The binder covered a mixed surface of helices, strands and loops on a nucleotidyltransferase domain-containing protein from Clostridia.

Target sequence: MKSNVEYELDFDLREEIREIKNLISKHIINSEVYLFGSVSKGQYSKNSDIDILVLIDDEKSLRELRNLRHFLEDEIECLRLNREVDIKLYTKNRFLDISSHPSFEQAILKDLVDIRSW

Starting binder, a 126-residue nanobody (VHH): EVQLVESGGGLVQPGGSLRLSCAASGFAFGFLDIIHWVRRAPGKGEELVARLALGNGATYYADSVKGRFTISADISKNTAYLQMNSLRVEDTAVYYCARGGYWDDDYYSEGDLDHWGQGTLVTVSS

A model of the two together, with the target as the first chain:
């Protein structure tokens, strides 16, 4: 993962991503939060989505994960950001399992940027 | 600032043991990280010695060290280790710790690994 993506983004976009990360980290202790997609690759336009991957420790059912994702989406909407934010939420073990086979999750692995320290 | 700092190298006789440490600072090792130990002996390029995927604990060892070296990590100390037993003269090299992202390949390049330490010298000599 590249550590210098933070300083290569437009200031306003970087600050929006930091707000998203801070909100997620506030509600989910020990989460790992990553940026991926066109923004993480520096290949974004004015209207590109902000794509966020969230990995959590504890074991939750798929229904519980869906509910938590919707909760986060609602909270992020209150930030009134200029871009759409796409949240992908998994437990750590489930993400590892899915990404070990050809899948959307495998395809994004090399694009991940750990934003926990932003 | 993001850093990996290797330590624990030194001079040891054949058959001896050393434990190398790789302490990370400025970032936390994560579930998706893969820790690499790489060595460089004079006249040789880089050789991947060992690799540990933090998410599932999967390891890889070069044939030249298998059975003698063990990679491990202590996440609470943000530190990775290489236990080297039954050392041989051909193990003499500078050993580097490096972090890579999670992907499927068993090799690395400067572009694949984003952080390297200064290295720690291991000299095995009778």
């Amino acid at each position: 993962m590249k550590s210098n993506v933070e300083y290569e983004l437009d200031f306003d976009l970087r600050e929006e991503i930091r707000e998203i990360k801070n909100l997620i980290s506030k509600h989910i202790i020990n989460s790992e939060v990553y940026l991926f997609g066109s923004v993480s690759k520096g290949q974004y336009s004015k209207n590109s989505d902000i794509d966020i991957l969230v990995l959590i420790d504890d074991e939750k059912s798929l229904r519980e994960l869906r509910n938590l994702r919707h909760f986060l989406e609602d909270e992020i909407e209150c930030l009134r950001l200029n871009r759409e934010v796409d949240i992908k939420l998994y437990t750590k073990n489930r993400f590892l399992d899915i990404s070990s086979h050809p899948s959307f999750e495998q395809a994004i692995l090399k694009d991940l940027v750990d934003i926990r320290s932003w | 600032e993001v850093q990996l700092v290797e330590s624990g190298g030194g001079l040891v006789q054949p058959g001896g043991s050393l434990r190398l440490s790789c302490a990370a600072s400025g970032f936390a090792f994560g579930f998706l990280d893969i820790i690499h130990w790489v060595r460089r002996a004079p006249g040789k390029g880089e050789e991947l010695v060992a690799r540990l995927a933090l998410g599932n604990g999967a390891t890889y060892y070069a044939d030249s060290v298998k059975g003698r070296f063990t990679i491990s990590a202590d996440i609470s100390k943000n530190t990775a280790y290489l236990q080297m037993n039954s050392l041989r003269v051909e193990d003499t090299a500078v050993y580097y710790c490096a972090r890579g992202g999670y992907w499927d390949d068993d090799y690395y390049s400067e572009g694949d690994l984003d952080h390297w330490g200064q290295g720690t010298l291991v000299t095995v000599s009778s």

All structures and shifts in binding described here were computed, and none was checked by experiment. Numbering is sequential along each chain and follows no antibody scheme. The starting nanobody, which could not be placed reliably on the target, was the initial running best.

## Design 1: Ala28Ser, Gly30Asn, Arg99His, Tyr102Asp

Ala28Ser and Gly30Asn in CDR1, with Arg99His and Tyr102Asp in CDR3, were predicted to impair binding and were dropped. Neither this design nor its parent had a dependable pose, so contacts could not explain the result.

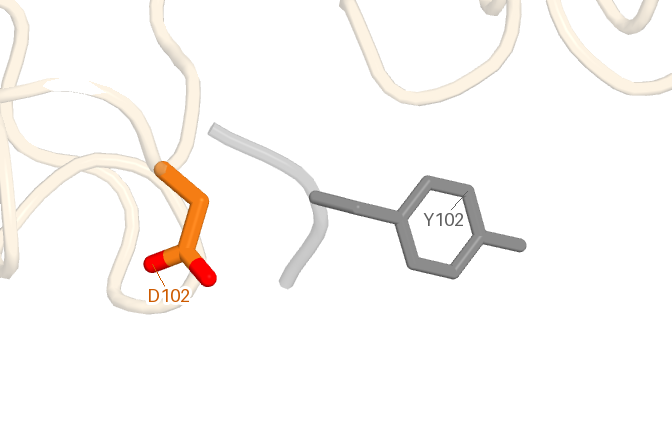
Tyr102Asp with the old binder laid onto the new pose, the old side chain gray and the new orange; target residues, blue elsewhere, are too distant to appear. Each close-up shows one of several predicted models, with close polar atoms joined by dashes; the text follows the consensus of the predictions, so the two can differ.

## Design 2: Ala28Leu

With Ala28Leu in CDR1, the modelled interface improved, and this became the running best. A defined pose emerged in which Leu28 lay against target Arg116 and formed a backbone hydrogen bond with it. Leucine probably reached the hydrocarbon part of the arginine side chain better than alanine could.

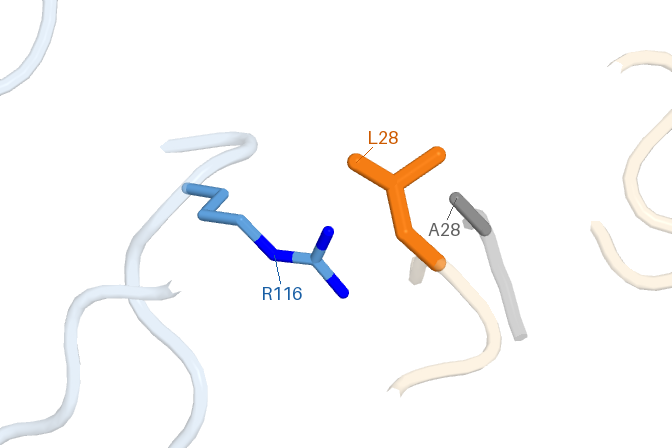
Ala28Leu beside target Arg116.

## Design 3: Leu28Glu

The predicted effect of Leu28Glu was negative, so leucine stayed. Glutamate might have paired with target Arg116, but the binder lost its defined placement, suggesting that leucine's nonpolar packing mattered more than an opposite charge.

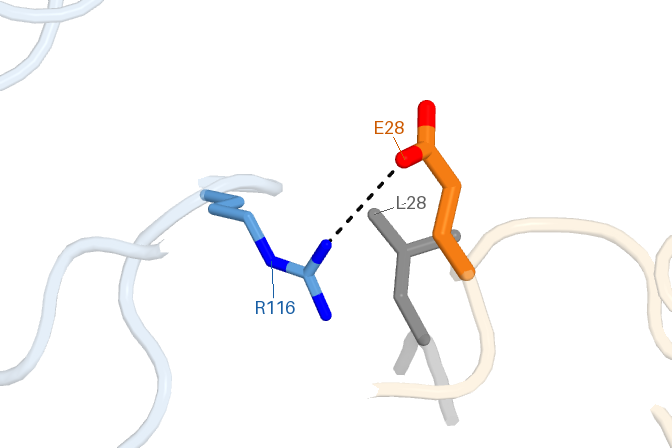
Leu28Glu with target Arg116.

## Design 4: Gly30Ile

Gly30Ile in CDR1 was predicted to be strongly deleterious and was rejected. Glycine had only grazed target Glu32, Tyr34 and Arg116, and with isoleucine the pose became uncertain. A branched side chain may not have fitted there, or the loop may have needed glycine's backbone freedom.

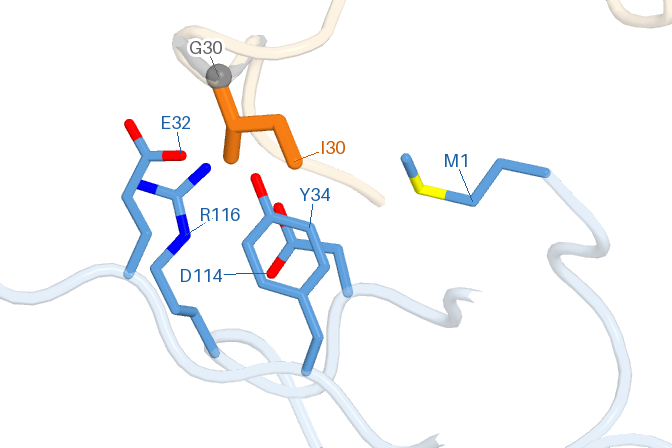
Gly30Ile laid onto the earlier pose, near target Glu32, Tyr34 and Arg116.

## Design 5: Phe31Glu

The modelled interface deteriorated sharply with Phe31Glu in CDR1, which was discarded. Phenylalanine had rested on target Lys92 and Leu96, with a backbone hydrogen bond to target Glu32. The variant had no reliable placement, plausibly because a carboxylate suited this nonpolar contact poorly.

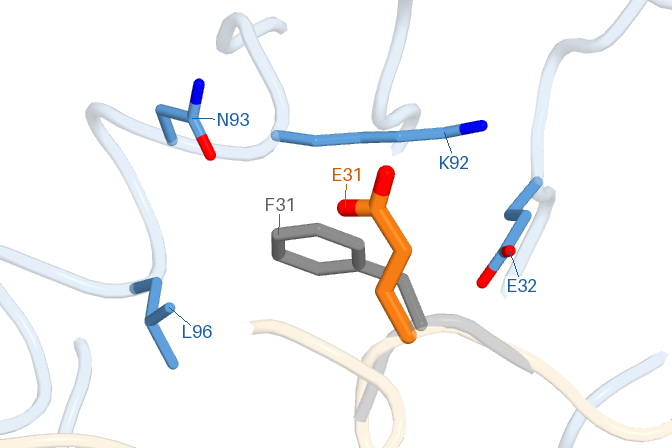
Phe31Glu laid onto the earlier pose, among target Glu32, Lys92, Asn93 and Leu96.

## Design 6: Asp33Ile, Arg99Lys, Tyr102Asn, Asp114Pro

Together, Asp33Ile, Arg99Lys, Tyr102Asn and Asp114Pro were predicted to be harmful, and none was kept. Binder Arg99 and Asp114 had hydrogen-bonded to the backbone of target Met1, which binder Asp33 brushed, while Tyr102 had covered target Leu96. The new pose was uncertain, and no single change could be blamed.

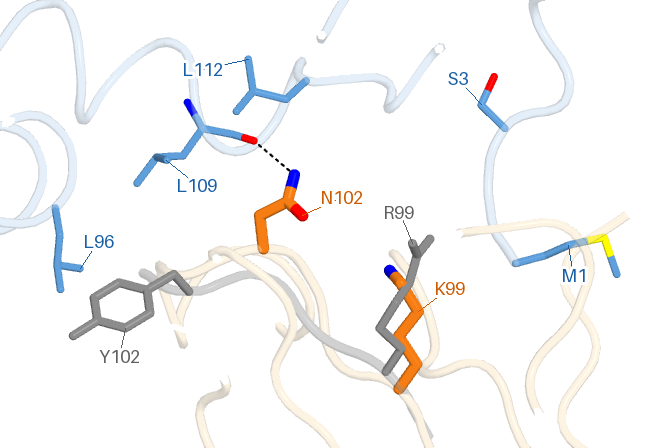
Tyr102Asn and Arg99Lys with target Met1, Leu96 and Leu109.

## Design 7: Leu28Asp

Leu28Asp was predicted to impair binding and was set aside. Leucine's contact with target Arg116 gave way to an unresolved pose, as it had with glutamate, supporting a preference for a nonpolar side chain here.

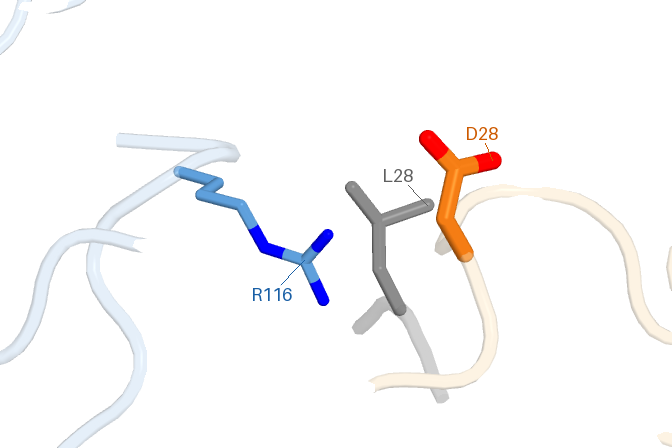
Leu28Asp next to target Arg116.

## Design 8: Tyr102Gly

Tyr102Gly had a strongly negative predicted effect, so tyrosine remained. Without the ring that had leaned on target Leu96, the binder could not be placed with confidence. Lost packing and a more flexible CDR3 may both have contributed.

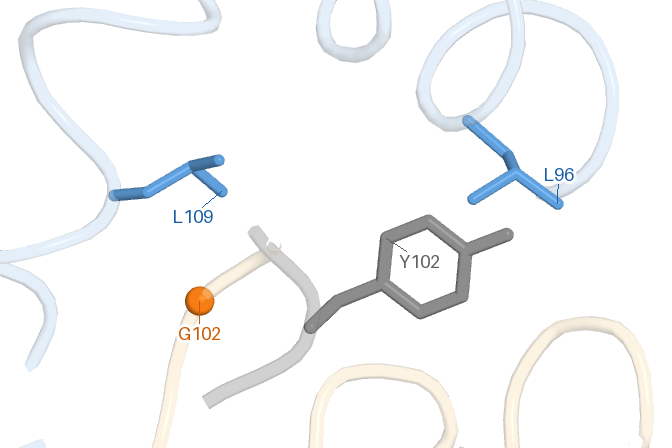
Tyr102Gly with target Leu96 and Leu109.

## Design 9: Trp103Ser

Trp103Ser in CDR3 was predicted to be neutral, leaving the running best unchanged. Tryptophan had lain against target Leu109, whereas serine made no consistent contact. Despite its size, the indole ring apparently contributed little.

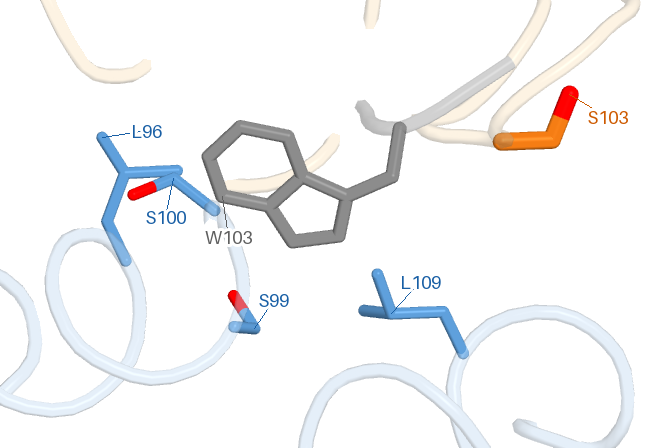
Trp103Ser near target Leu96, Ser99, Ser100 and Leu109.

## Design 10: Tyr102Ile

Tyr102Ile was predicted to be harmless but was not adopted. Isoleucine kept the contact with target Leu96 and added target Leu109, while binder Val2 lost its packing against target Ser3. An aliphatic side chain thus seemed an adequate substitute for the ring.

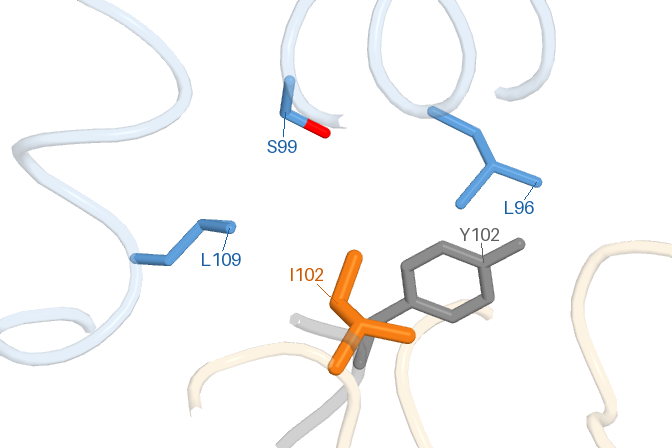
Tyr102Ile with target Leu96, Ser99 and Leu109.

## Design 11: Phe29His, Phe31Leu, Gly55Leu, Tyr102Arg

Combining Phe29His, Phe31Leu, Gly55Leu and Tyr102Arg was predicted to be very harmful, and the set was dropped. Phe29 had made a backbone hydrogen bond to target Arg116, and the other three positions had bordered target Leu96. No dependable pose remained, and the individual effects could not be separated.

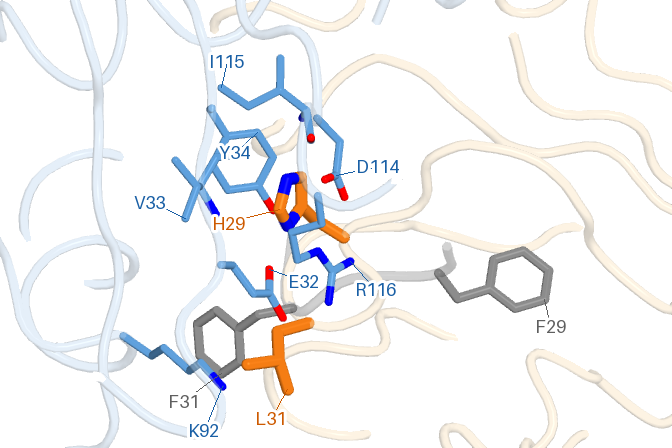
Phe31Leu and Phe29His laid onto the earlier pose, near target Glu32, Tyr34, Lys92 and Arg116.

## Design 12: Gly55Leu

On its own, Gly55Leu in CDR2 was predicted to impair binding severely and was rejected. Glycine had only skimmed target Leu96, and leucine left the placement uncertain, perhaps through crowding or loop strain. This change could have accounted for much of the preceding result.

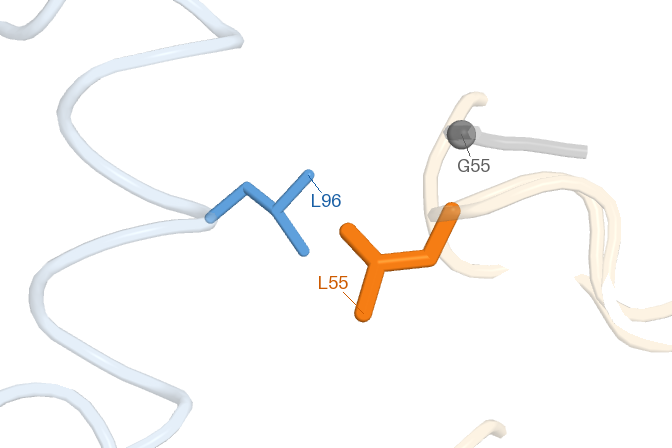
Gly55Leu beside target Leu96.

## Design 13: Gly101Val

Gly101Val in CDR3 was predicted to be beneficial and joined Ala28Leu in the running best. Glycine had made no lasting contact, whereas valine settled against target Leu109, a likely hydrophobic gain. Binder Tyr102 shifted from target Leu96 to Leu109 and Lys110, and Phe31 gained contact with target Asn93. Binder Asp114 lost its hydrogen bond to target Met1.

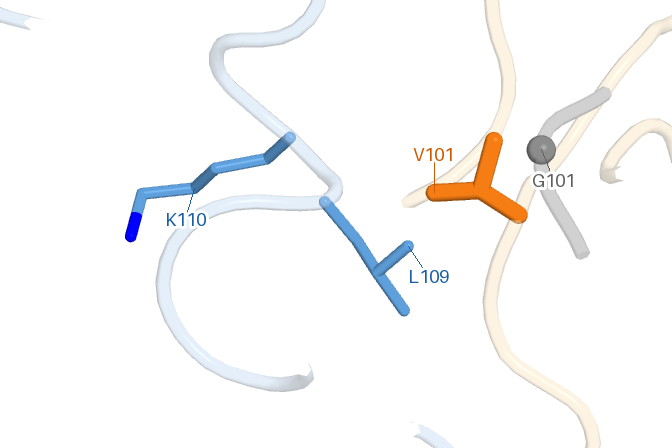
Gly101Val with target Leu109 and Lys110.

## Design 14: Gly26Trp, Phe31His, Leu32Met, His115Asp

With Gly26Trp, Phe31His, Leu32Met and His115Asp, the modelled interface deteriorated greatly, and all were discarded. Binder Gly26 and His115 had made only glancing contacts, but Leu32 had sat against target Leu55 and Phe95, and Phe31 against target Lys92, Asn93 and Leu96. Disturbing that hydrophobic pair may explain why the pose became uncertain, though no change was isolated.

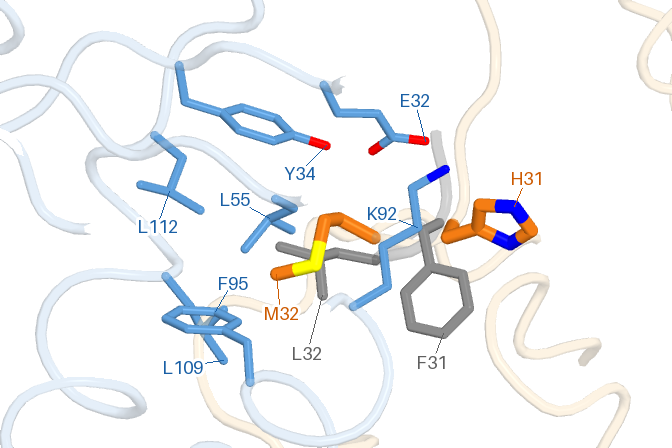
Leu32Met and Phe31His laid onto the earlier pose, near target Tyr34, Leu55, Lys92 and Phe95.

## Design 15: Asp114His

The binder change Asp114His was predicted to be deleterious and was not kept. Aspartate had brushed target Lys2, while histidine packed against target Met1 and hydrogen-bonded to its backbone. Binder Val101 and His115 gained contacts with target Met1 and Ser3, respectively, and Tyr102 lost target Lys110. These contacts did not clearly explain the outcome.

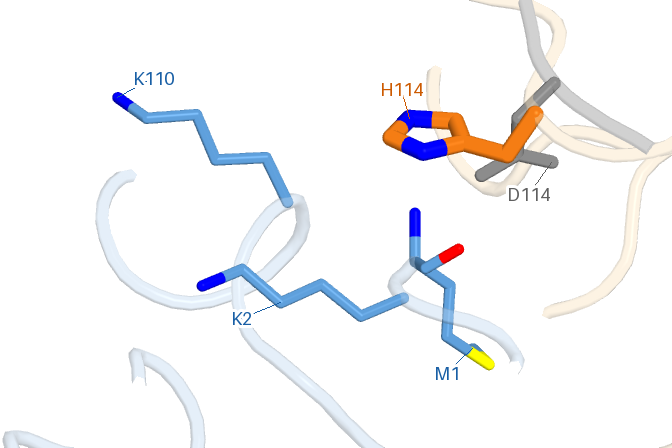
Asp114His near target Met1, Lys2 and Lys110.

## Design 16: Phe31Tyr

For Phe31Tyr, the predicted effect was strongly negative, so phenylalanine stayed. Tyrosine preserved this position's contacts and added a hydrogen bond to target Asn93, although binder Tyr102 lost target Lys110. The contacts hardly explained so large an effect, but burying the hydroxyl may have cost more than its bond returned.

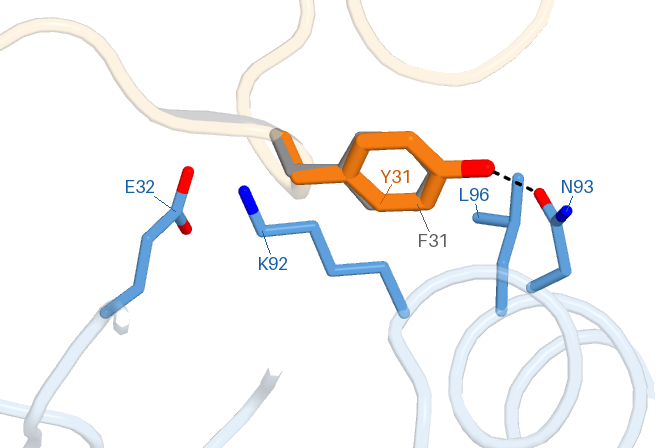
Phe31Tyr among target Glu32, Lys92, Asn93 and Leu96.

## Design 17: Ile34Val, Gly55Ala, Val101Glu, Tyr102Ile

Ile34Val, Gly55Ala, Val101Glu and Tyr102Ile were jointly predicted to be highly deleterious and were dropped. Binder position 101 traded packing against target Leu109 for a hydrogen bond to the backbone of target Met1. Position 102 left target Leu109 and Lys110 and merely grazed Leu96, which binder Ala55 now contacted. Phe31 lost target Asn93, and binder position 34 stayed out of steady contact. Withdrawal from Leu109 was a plausible but unisolated cause.

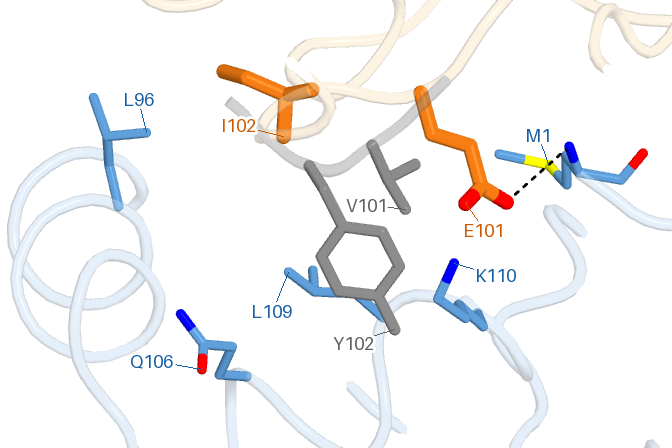
Tyr102Ile and Val101Glu with target Met1, Leu96, Leu109 and Lys110.

## Design 18: Phe29Tyr, Ala53Gln, Arg99Lys, Tyr102Ile

Phe29Tyr, Ala53Gln, Arg99Lys and Tyr102Ile were together predicted to improve binding, and all entered the running best. Gln53 reached target Leu96, where alanine had made no steady contact, and Lys99 lightly touched target Met1. Tyr29 kept the backbone hydrogen bond to target Arg116, while Ile102 retained target Lys110 but not Leu109. Glutamine's reach may have helped, but the credit belonged to the set.

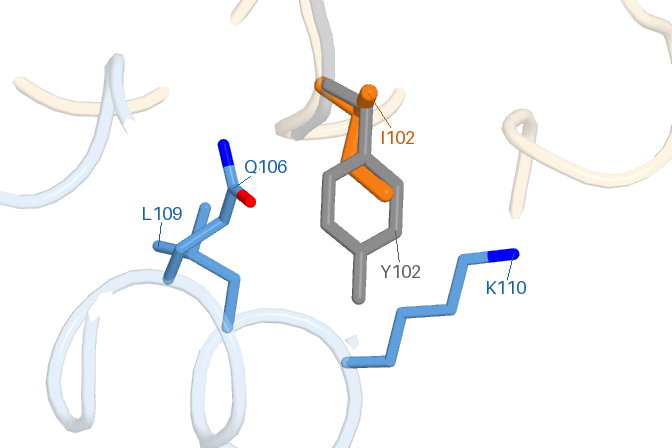
Tyr102Ile near target Gln106, Leu109 and Lys110.

## The overall best

Design 18 was the overall best, carrying Ala28Leu, Phe29Tyr, Ala53Gln, Arg99Lys, Gly101Val and Tyr102Ile. Its interface was modelled confidently, and its predicted binding was far better than at the start.

Final sequence: EVQLVESGGGLVQPGGSLRLSCAASGFLYGFLDIIHWVRRAPGKGEELVARLQLGNGATYYADSVKGRFTISADISKNTAYLQMNSLRVEDTAVYYCAKGVIWDDDYYSEGDLDHWGQGTLVTVSS

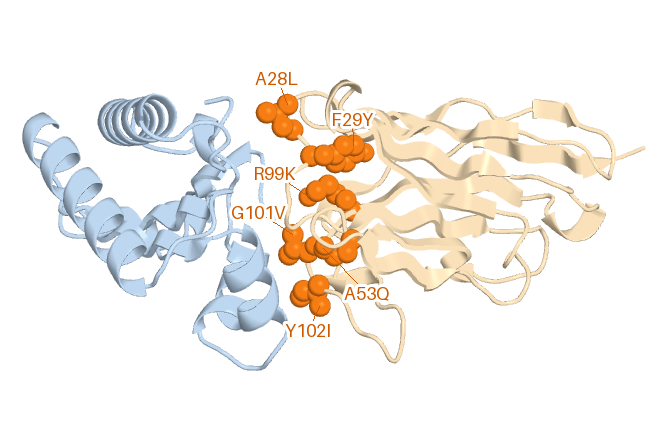
The final complex, with the target pale blue, the binder pale orange and side chains that differ from the start as orange spheres.

## What this target wants

The predictions favored nonpolar packing from CDR1: Leu28 on target Arg116, Phe31 on target Lys92, Asn93 and Leu96, and Leu32 on target Tyr34, Leu55 and Phe95. Backbone hydrogen bonds to target Arg116 and Glu32 supported this loop.

In CDR3 they favored a small hydrophobic side chain at 101 against target Leu109, and tyrosine or isoleucine at 102. The final model also placed binder Gln53 and Asn56 against target Leu96, Asp114 against target Met1, Val2 and His115 against target Ser3, and Asp112 in a salt bridge with target Lys110, although most of these positions were never changed alone.

The predictions disfavored acidic residues at binder position 28, bulky replacements for Gly30 or Gly55, glutamate or even tyrosine at 31, and glycine at 102. An added hydrogen bond at 31 or 114 was not enough to improve predicted binding.